Our target is a YlxR domain-containing protein from Mycoplasmatota: MNEKNKIPYTRKCIITNEIVNHELLIRFDYNKSKNEVNLDLDRTLKGRGCYMLLNVENWTKAKKTKALNRAFRTNVSKETYDKIDKIIQEVLNEQEKYKN

Our starting nanobody, numbered sequentially along its chain, is: QVQLVESGGGLVQAGGTLKLSCAASGSISRIALVAWYRQAPGKQRELVASILGPGMASYADSVKGRFTISKDNAENTLYLRMNSLKPEDTAVYYCKARDYSENDSAKYWGQGTQVTVSS

Predicted complex (target, then binder):
Amino acid sequence: MNEKNKIPYTRKCIITNEIVNHELLIRFDYNKSKNEVNLDLDRTLKGRGCYMLLNVENWTKAKKTKALNRAFRTNVSKETYDKIDKIIQEVLNEQEKYKN
Amino acid sequence: QVQLVESGGGLVQAGGTLKLSCAASGSISRIALVAWYRQAPGKQRELVASILGPGMASYADSVKGRFTISKDNAENTLYLRMNSLKPEDTAVYYCKARDYSENDSAKYWGQGTQVTVSS
Repeated sequence: MNEKNKIPYTRKCIITNEIVNHELLIRFDYNKSKNEVNLDLDRTLKGRGCYMLLNVENWTKAKKTKALNRAFRTNVSKETYDKIDKIIQEVLNEQEKYKN
Repeated sequence: QVQLVESGGGLVQAGGTLKLSCAASGSISRIALVAWYRQAPGKQRELVASILGPGMASYADSVKGRFTISKDNAENTLYLRMNSLKPEDTAVYYCKARDYSENDSAKYWGQGTQVTVSS
């Protein structure tokens, strides 16, 4: 029987190094041909991925240590980090129960 | 302009099941449908469930184990399956979506769909 609901793939969180179900992680995408790194919230981008458990501590550390640079083995600009940061802050803010 | 349309509400007896849908349409750049809220008469709107991505769903304690949020990115639709419904689940249910563009994100609310659970 060809089941589409096999055990989900695991991925490593680039900050904690925990290997967990990829569904628990946010995805960052690297498009090598355009040399572009983007946050991939809806899992639609086709480049190389890296993954992180999303919380304030992990993202703060990712920015401070340039974790995307290491994961993709490329220079990721401050402008790119700032653009991703803006989106991540809004996502984290949305999940607080007393904010709408 | 983004338009959100909820459907699937109605009257159901306690213990019953409903599935709510929220479809997004209009001028969409990078929209994410992220949450279901509800508001009972005389109460504040409260978060019921949210979803960021596969496996990253969270739920209010009052609905854990009974409600399931999911989304279909291909159809740009957010779902809430509600099992084992109780009279206290009676409320107007709203979906909330965010559009992530270069000009800051915008928040959108649907008009709501009534869920009434009779004992």

Every structure and binding effect here is computed, not measured.

We begin in the binder's CDR3, with arginine 98 to asparagine and tyrosine 100 to asparagine. Arg98 forms salt bridges with the target's Glu90 and Glu94, while Tyr100 rests against its Leu41, Ile87 and Val91. The predicted verdict is a poorer binder than the parent, meaning the best design so far. No reliable pose emerges, and either the lost charge or the lost ring could be responsible.

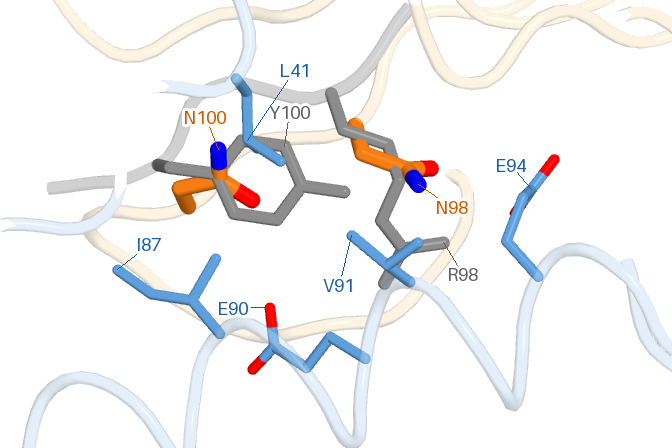
Asn98 and Asn100 overlaid on the parent's pose near target Leu41, Glu90 and Glu94, with old side chains gray, new ones orange and the target blue. Here and below, any dashes link polar atoms that lie close in one sampled model; the text follows the consensus of the predictions, so the two can differ.

Next come arginine 30 to valine in CDR1, and lysine 96 to histidine and lysine 107 to leucine in CDR3. Arg30 hydrogen-bonds to the target's Leu39 backbone, Lys96 pairs with its Glu94, and Lys107 grazes that glutamate. In the model, these substitutions seem to hurt. The candidate has no dependable placement, perhaps because it sheds positive charge beside an acidic helix.

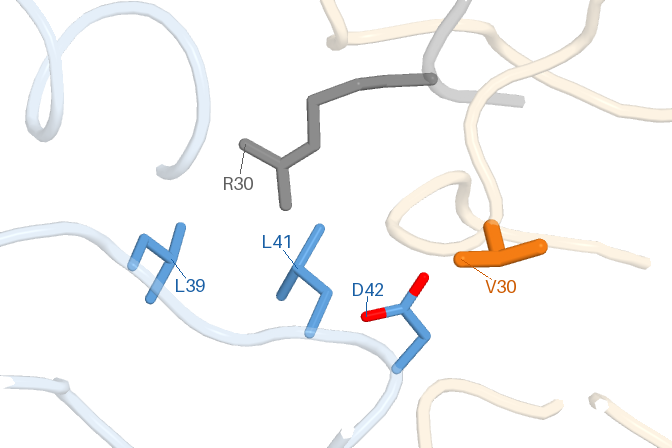
Arginine 30 to valine, overlaid on the parent's pose near target Leu39, Leu41 and Asp42.

Now take alanine 35 to serine, arginine 98 to alanine and lysine 107 to isoleucine. Ala35, in CDR1, has no lasting target contact, while the other two face the target's Glu94. Predicted affinity falls below the parent's. The pose is uncertain, and alanine may offer too little in place of the salt bridges.

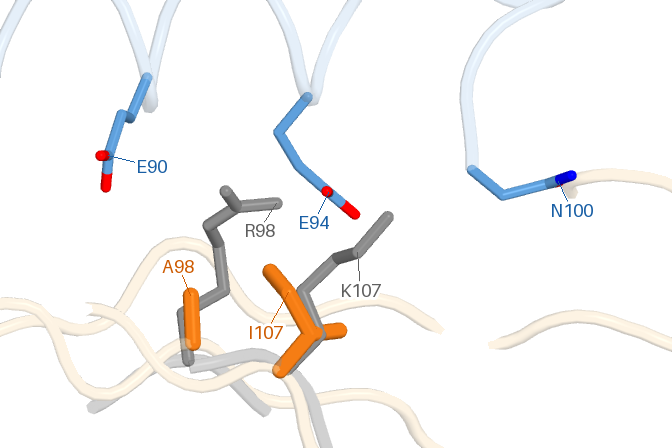
Ala98 and Ile107 overlaid on the parent's pose near target Glu90 and Glu94.

In CDR2 we have methionine 56 to phenylalanine. Met56 lies against the target's Leu24 and Ile26. The computed verdict is an impaired binder, with no convincing pose. Both side chains are hydrophobic, so the rigid ring's shape is the likely problem.

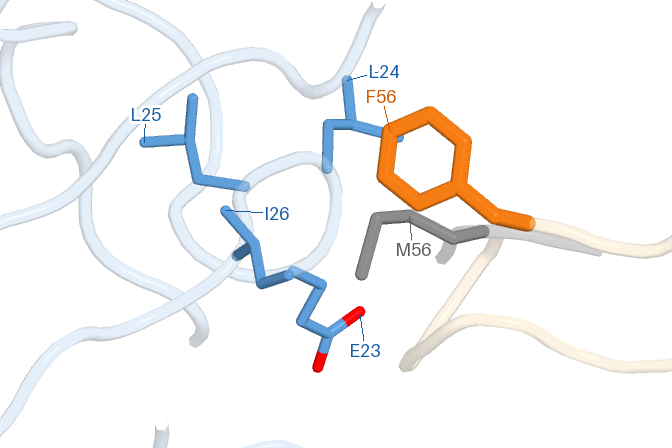
Methionine 56 to phenylalanine beside target Leu24, Leu25 and Ile26.

Consider tyrosine 100 to aspartate, on the target's Leu41, Ile87 and Val91. This substitution is predicted to hurt, and the binder finds no settled position. Aspartate presumably brings an unwelcome charge to a greasy patch close to the target's Glu90.

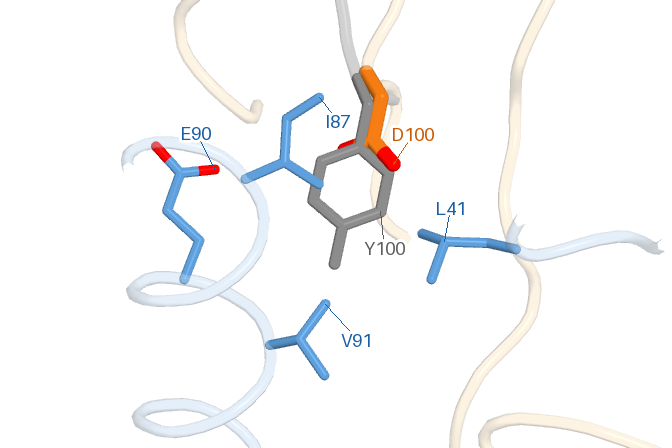
Tyrosine 100 to aspartate, overlaid on the parent's pose near target Leu41, Ile87, Glu90 and Val91.

Staying in CDR3, we pair arginine 98 to isoleucine with glutamate 102 to threonine. Arg98 bridges the target's Glu90 and Glu94, whereas Glu102 has no regular partner. Predicted affinity rises above the parent's, and we carry both substitutions forward.

The pose shifts. Ile98 leans on the target's Glu90, and Thr102 still makes no consistent contact. The binder's framework Tyr37 gains hydrogen bonds to target Glu94 and Lys97, and its Leu52 reaches target Ile26. These contacts may outweigh the lost salt bridges, but we cannot credit either substitution alone.

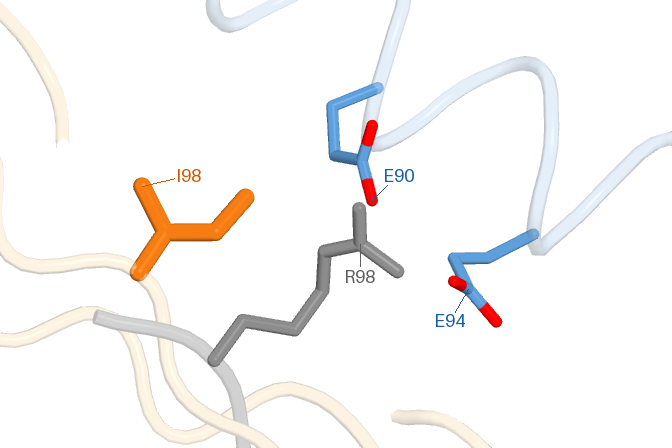
Arginine 98 to isoleucine beside target Glu90 and Glu94.

We turn to arginine 30 to methionine with leucine 52 to glycine. Arg30 touches the target's Leu39 backbone and Leu45, while Leu52, in CDR2, sits on its Ile26, Leu41 and Val91. The modelled verdict is a weaker binder.

Met30 moves against the target's Asn38, and Gly52 only skims the surface. The binder's Met56 loses target Leu24 and Leu25, and its Tyr37 loses Lys97. New contacts with the target's Gln95 and Asp42 apparently cannot replace the missing hydrophobic packing and hydrogen bonds.

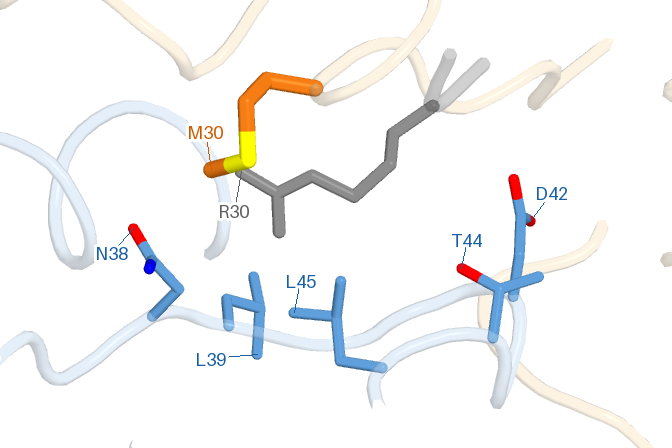
Arginine 30 to methionine near target Asn38, Leu39 and Leu45.

Here is serine 58 to valine, where the CDR2 serine just brushes the target's Gln95 and Tyr98. The substitution seems to do little to predicted binding, so the parent stays. Val58 settles against that glutamine, but the binder's Gly55 loses its backbone hydrogen bond to target Glu23. The two effects may cancel.

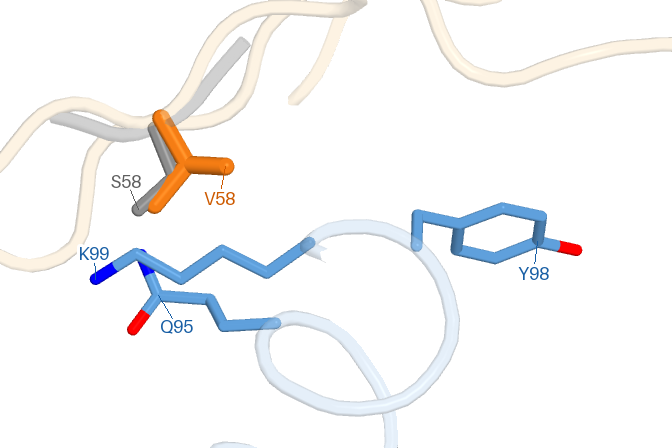
Serine 58 to valine beside target Gln95 and Tyr98.

Back in CDR3, take isoleucine 98 to valine and serine 105 to glutamate. Ile98 rests on the target's Glu90, and Ser105 grazes its Ile87. Computed affinity drops far below the parent's, with no trustworthy pose. Valine shortens the reach, while the added glutamate may be repelled by the target's acidic helix.

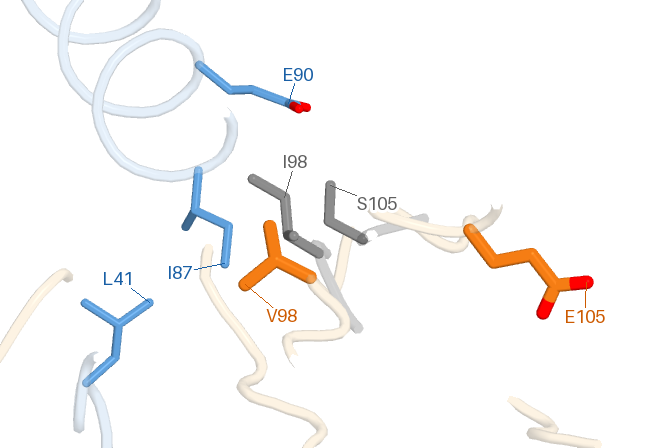
Val98 and Glu105 near target Leu41, Ile87 and Glu90.

Another candidate combines arginine 30 to threonine with isoleucine 98 to arginine, affecting contacts with the target's Leu39, Leu45 and Glu90. The predicted verdict is a badly impaired binder with no clear placement. Threonine probably cannot reach the Leu39 backbone, and restoring Arg98 may not suit the shifted pose.

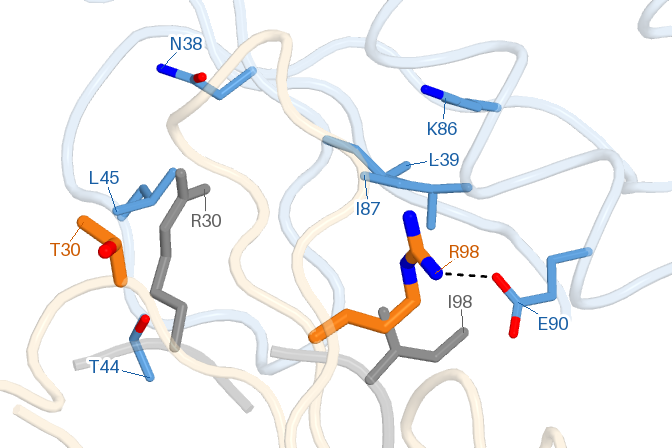
Thr30 and Arg98 near target Leu39, Leu45 and Glu90.

Now we have arginine 30 to valine, serine 58 to glycine and isoleucine 98 to methionine. These touch the same target residues, plus Gln95 and Tyr98 lightly. The combination seems to hurt predicted binding severely, leaving the pose unresolved. Valine cannot make arginine's side-chain hydrogen bonds, though the blame may be shared.

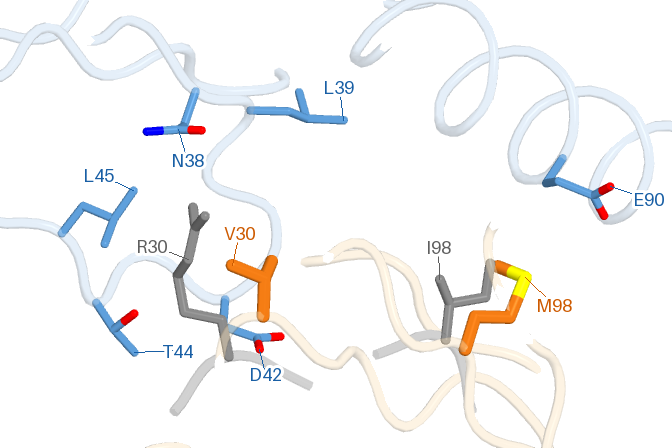
Val30 and Met98 near target Leu39, Leu45 and Glu90.

Consider arginine 30 to serine with glycine 55 to lysine. Arg30 bonds to the target's Leu39 backbone, and Gly55, in CDR2, bonds backbone to backbone with its Glu23. Expected affinity is below the parent's, and no firm pose appears. Serine is much shorter, and lysine may disfavor a loop shape that glycine allows.

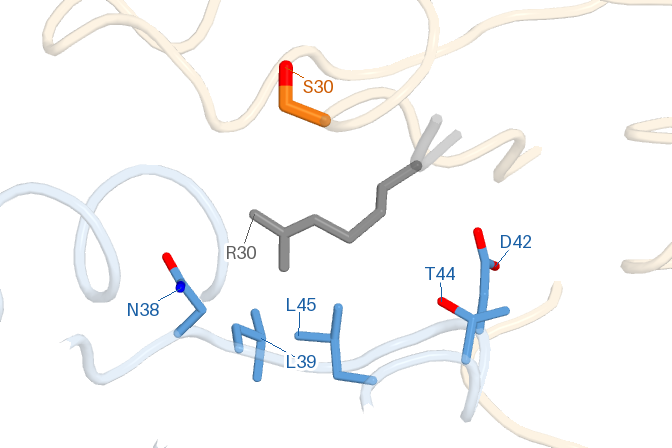
Arginine 30 to serine near target Asn38, Leu39 and Leu45.

Then comes tyrosine 100 to glycine. In this parent, Tyr100 contacts the target's Leu39, Leu41 and Ile87 and hydrogen-bonds to its backbone at Leu41 and Asp42. The computed verdict is a much poorer binder with no reliable placement. Removing this side chain alone is enough, which suggests that it anchors the interface.

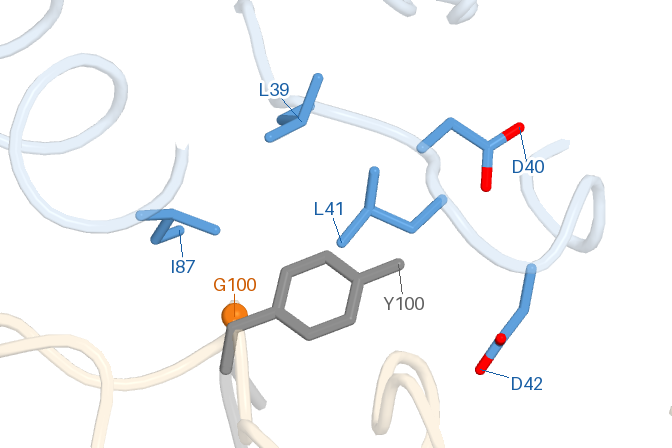
Tyrosine 100 to glycine near target Leu39, Leu41, Asp42 and Ile87.

Take alanine 32 to serine, alanine 57 to isoleucine and serine 58 to valine. Ala32, in CDR1, grazes the target's Leu41, Ser58 brushes its Gln95 and Tyr98, and Ala57 has no stable contact. Together they seem to hurt predicted binding greatly. No credible pose results, and the old contacts do not explain why.

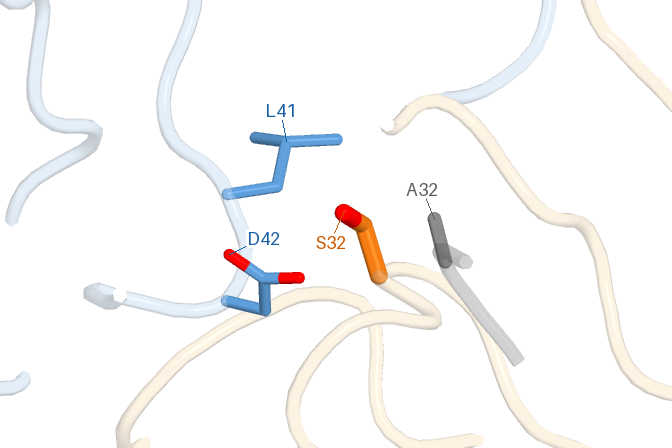
Alanine 32 to serine beside target Leu41 and Asp42.

A related candidate has alanine 32 to serine, methionine 56 to isoleucine and serine 58 to valine. Met56 covers the target's Leu24, Leu25 and Ile26. Predicted affinity stands above the parent's, and all three substitutions go forward.

The pose shifts again. Ser32 presses on the target's Leu41 and hydrogen-bonds to its Asp42. Ile56 keeps the hydrophobic patch and adds a backbone hydrogen bond to target Gln95, which Val58 and the binder's Leu33 also touch. The binder's Pro54 reaches target Arg43, and its Ile98 meets Glu94. Meanwhile, its Arg30 lets go of target Leu39 and Leu45, and its Tyr37 loses Lys97.

The previous candidate shares Ser32 and Val58, so the difference comes from having Ile56, avoiding Ile57, or both.

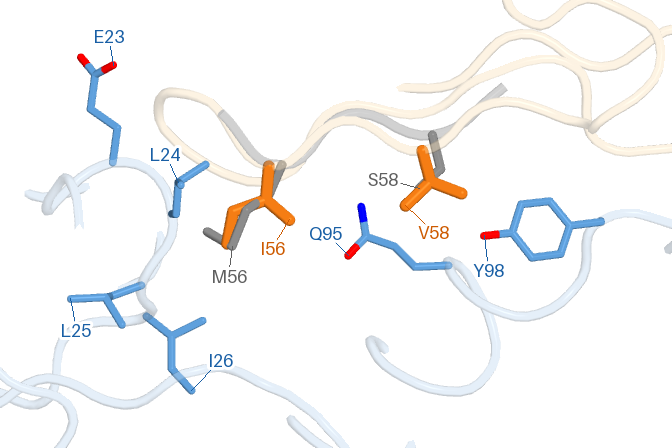
Ile56 and Val58 beside target Leu24, Leu25, Ile26 and Gln95.

Now come serine 32 to aspartate, leucine 52 to arginine and tyrosine 100 to alanine. All three old residues contact the target's Leu41, and Ser32 also bonds to its Asp42. The predicted verdict is a severely impaired binder with an undefined pose. Plausibly, the new aspartate repels Asp42, arginine buries a charge, and alanine leaves a hole.

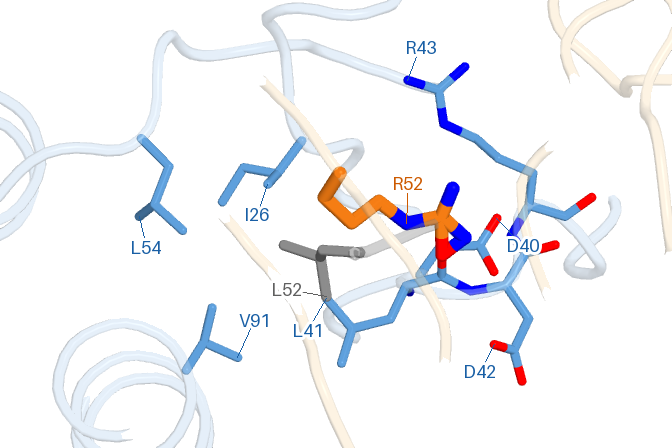
Leucine 52 to arginine near target Ile26, Leu41 and Val91.

In CDR2, take leucine 52 to lysine, isoleucine 56 to arginine and tyrosine 59 to leucine. Leu52 sits on the target's Leu41 and Val91, Ile56 covers its Leu24 through Ile26, and Tyr59 has no persistent partner. These substitutions seem to hurt badly in the model, and no convincing pose forms. Charges on those nonpolar surfaces are the likely cause.

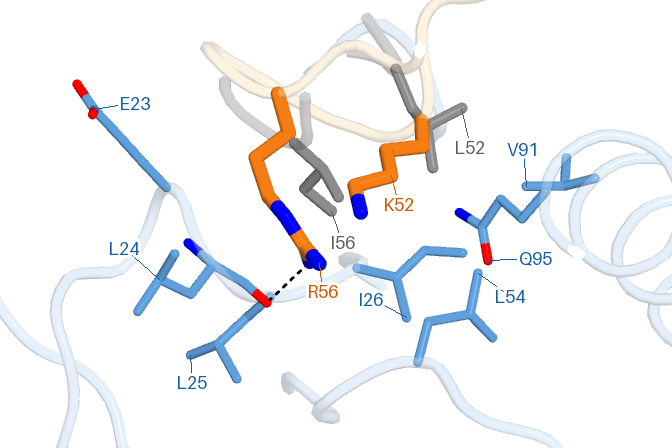
Lys52 and Arg56 near target Leu24, Leu25, Ile26 and Val91.

Consider aspartate 99 to arginine, at a CDR3 position with no lasting target contact. Computed affinity stands above the parent's, so we keep it. Arg99 has no steady partner either, and the binder's Ser32 loses its backbone hydrogen bond to target Asp42. Contacts do not explain the gain, although the charge reversal might complement the acidic helix from a distance.

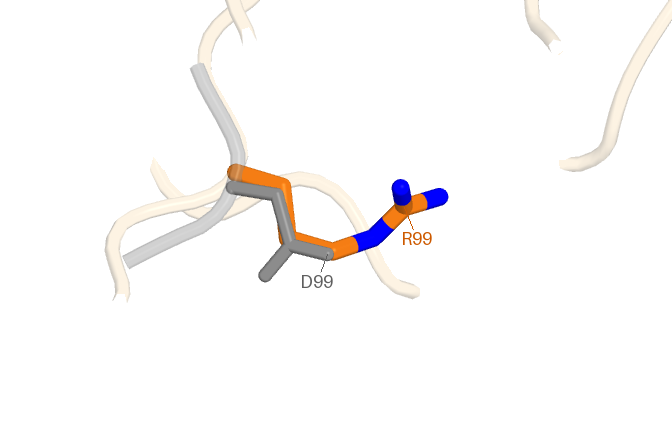
Aspartate 99 to arginine, with no target residue close enough to be drawn.

Next we combine serine 50 to glycine and proline 54 to lysine in CDR2 with isoleucine 98 to leucine. Ser50 hydrogen-bonds to the target's Gln95, Pro54 lies against its Glu23 and Arg43, and Ile98 touches its Glu94. The modelled verdict is a far weaker binder without a dependable pose. The substitutions may loosen CDR2 while placing a positive charge beside Arg43.

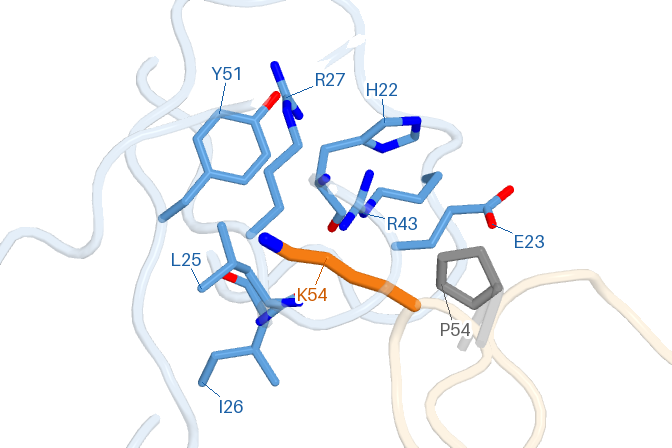
Proline 54 to lysine, overlaid on the parent's pose near target Glu23, Ile26 and Arg43.

Our best design therefore carries the substitutions Ser32, Ile56, Val58, Ile98, Arg99 and Thr102. It is predicted to bind far better than the start, with moderate confidence in its interface. Its sequence is: QVQLVESGGGLVQAGGTLKLSCAASGSISRISLVAWYRQAPGKQRELVASILGPGIAVYADSVKGRFTISKDNAENTLYLRMNSLKPEDTAVYYCKAIRYSTNDSAKYWGQGTQVTVSS

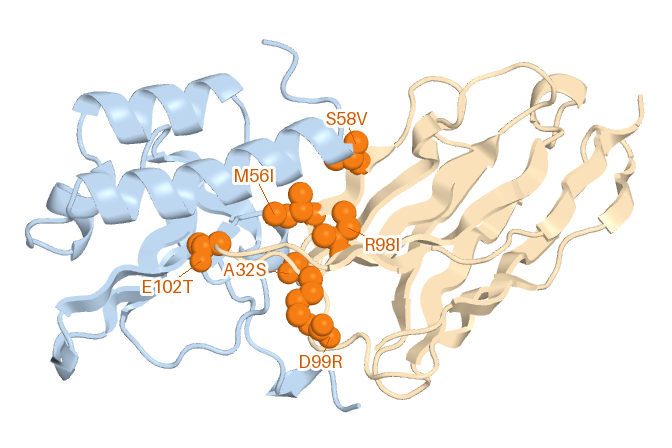
The whole final complex, with the target pale blue, the binder pale orange and side chains that differ from the start as orange spheres.

So what does this target want? The predictions favor covering its hydrophobic surface: binder Tyr100 on target Leu41, Ile87 and Val91, a leucine at binder position 52 alongside, and an aliphatic Ile56 on target Leu24 through Ile26.

Around that core, they favor small polar partners: binder Ser32 for target Asp42, Ser50 for Gln95 and Ser105 for Glu90. The target's Glu94 takes a salt bridge from binder Lys96, a hydrogen bond from Tyr37 and packing from Ile98. The binder's Pro54 and Val58 fit against target Arg43 and Gln95 respectively, and its Thr102 ends up against Lys83 and Ile87. Arginine is preferred to aspartate at binder position 99, even without a steady contact.

The clearest things to avoid in the binder are glycine or aspartate at 100 and phenylalanine at 56. With less certainty, since these substitutions come in groups, the predictions also argue against charges at 52 and 56, acids at 32 and 105, and replacing Ile98 even with a close relative.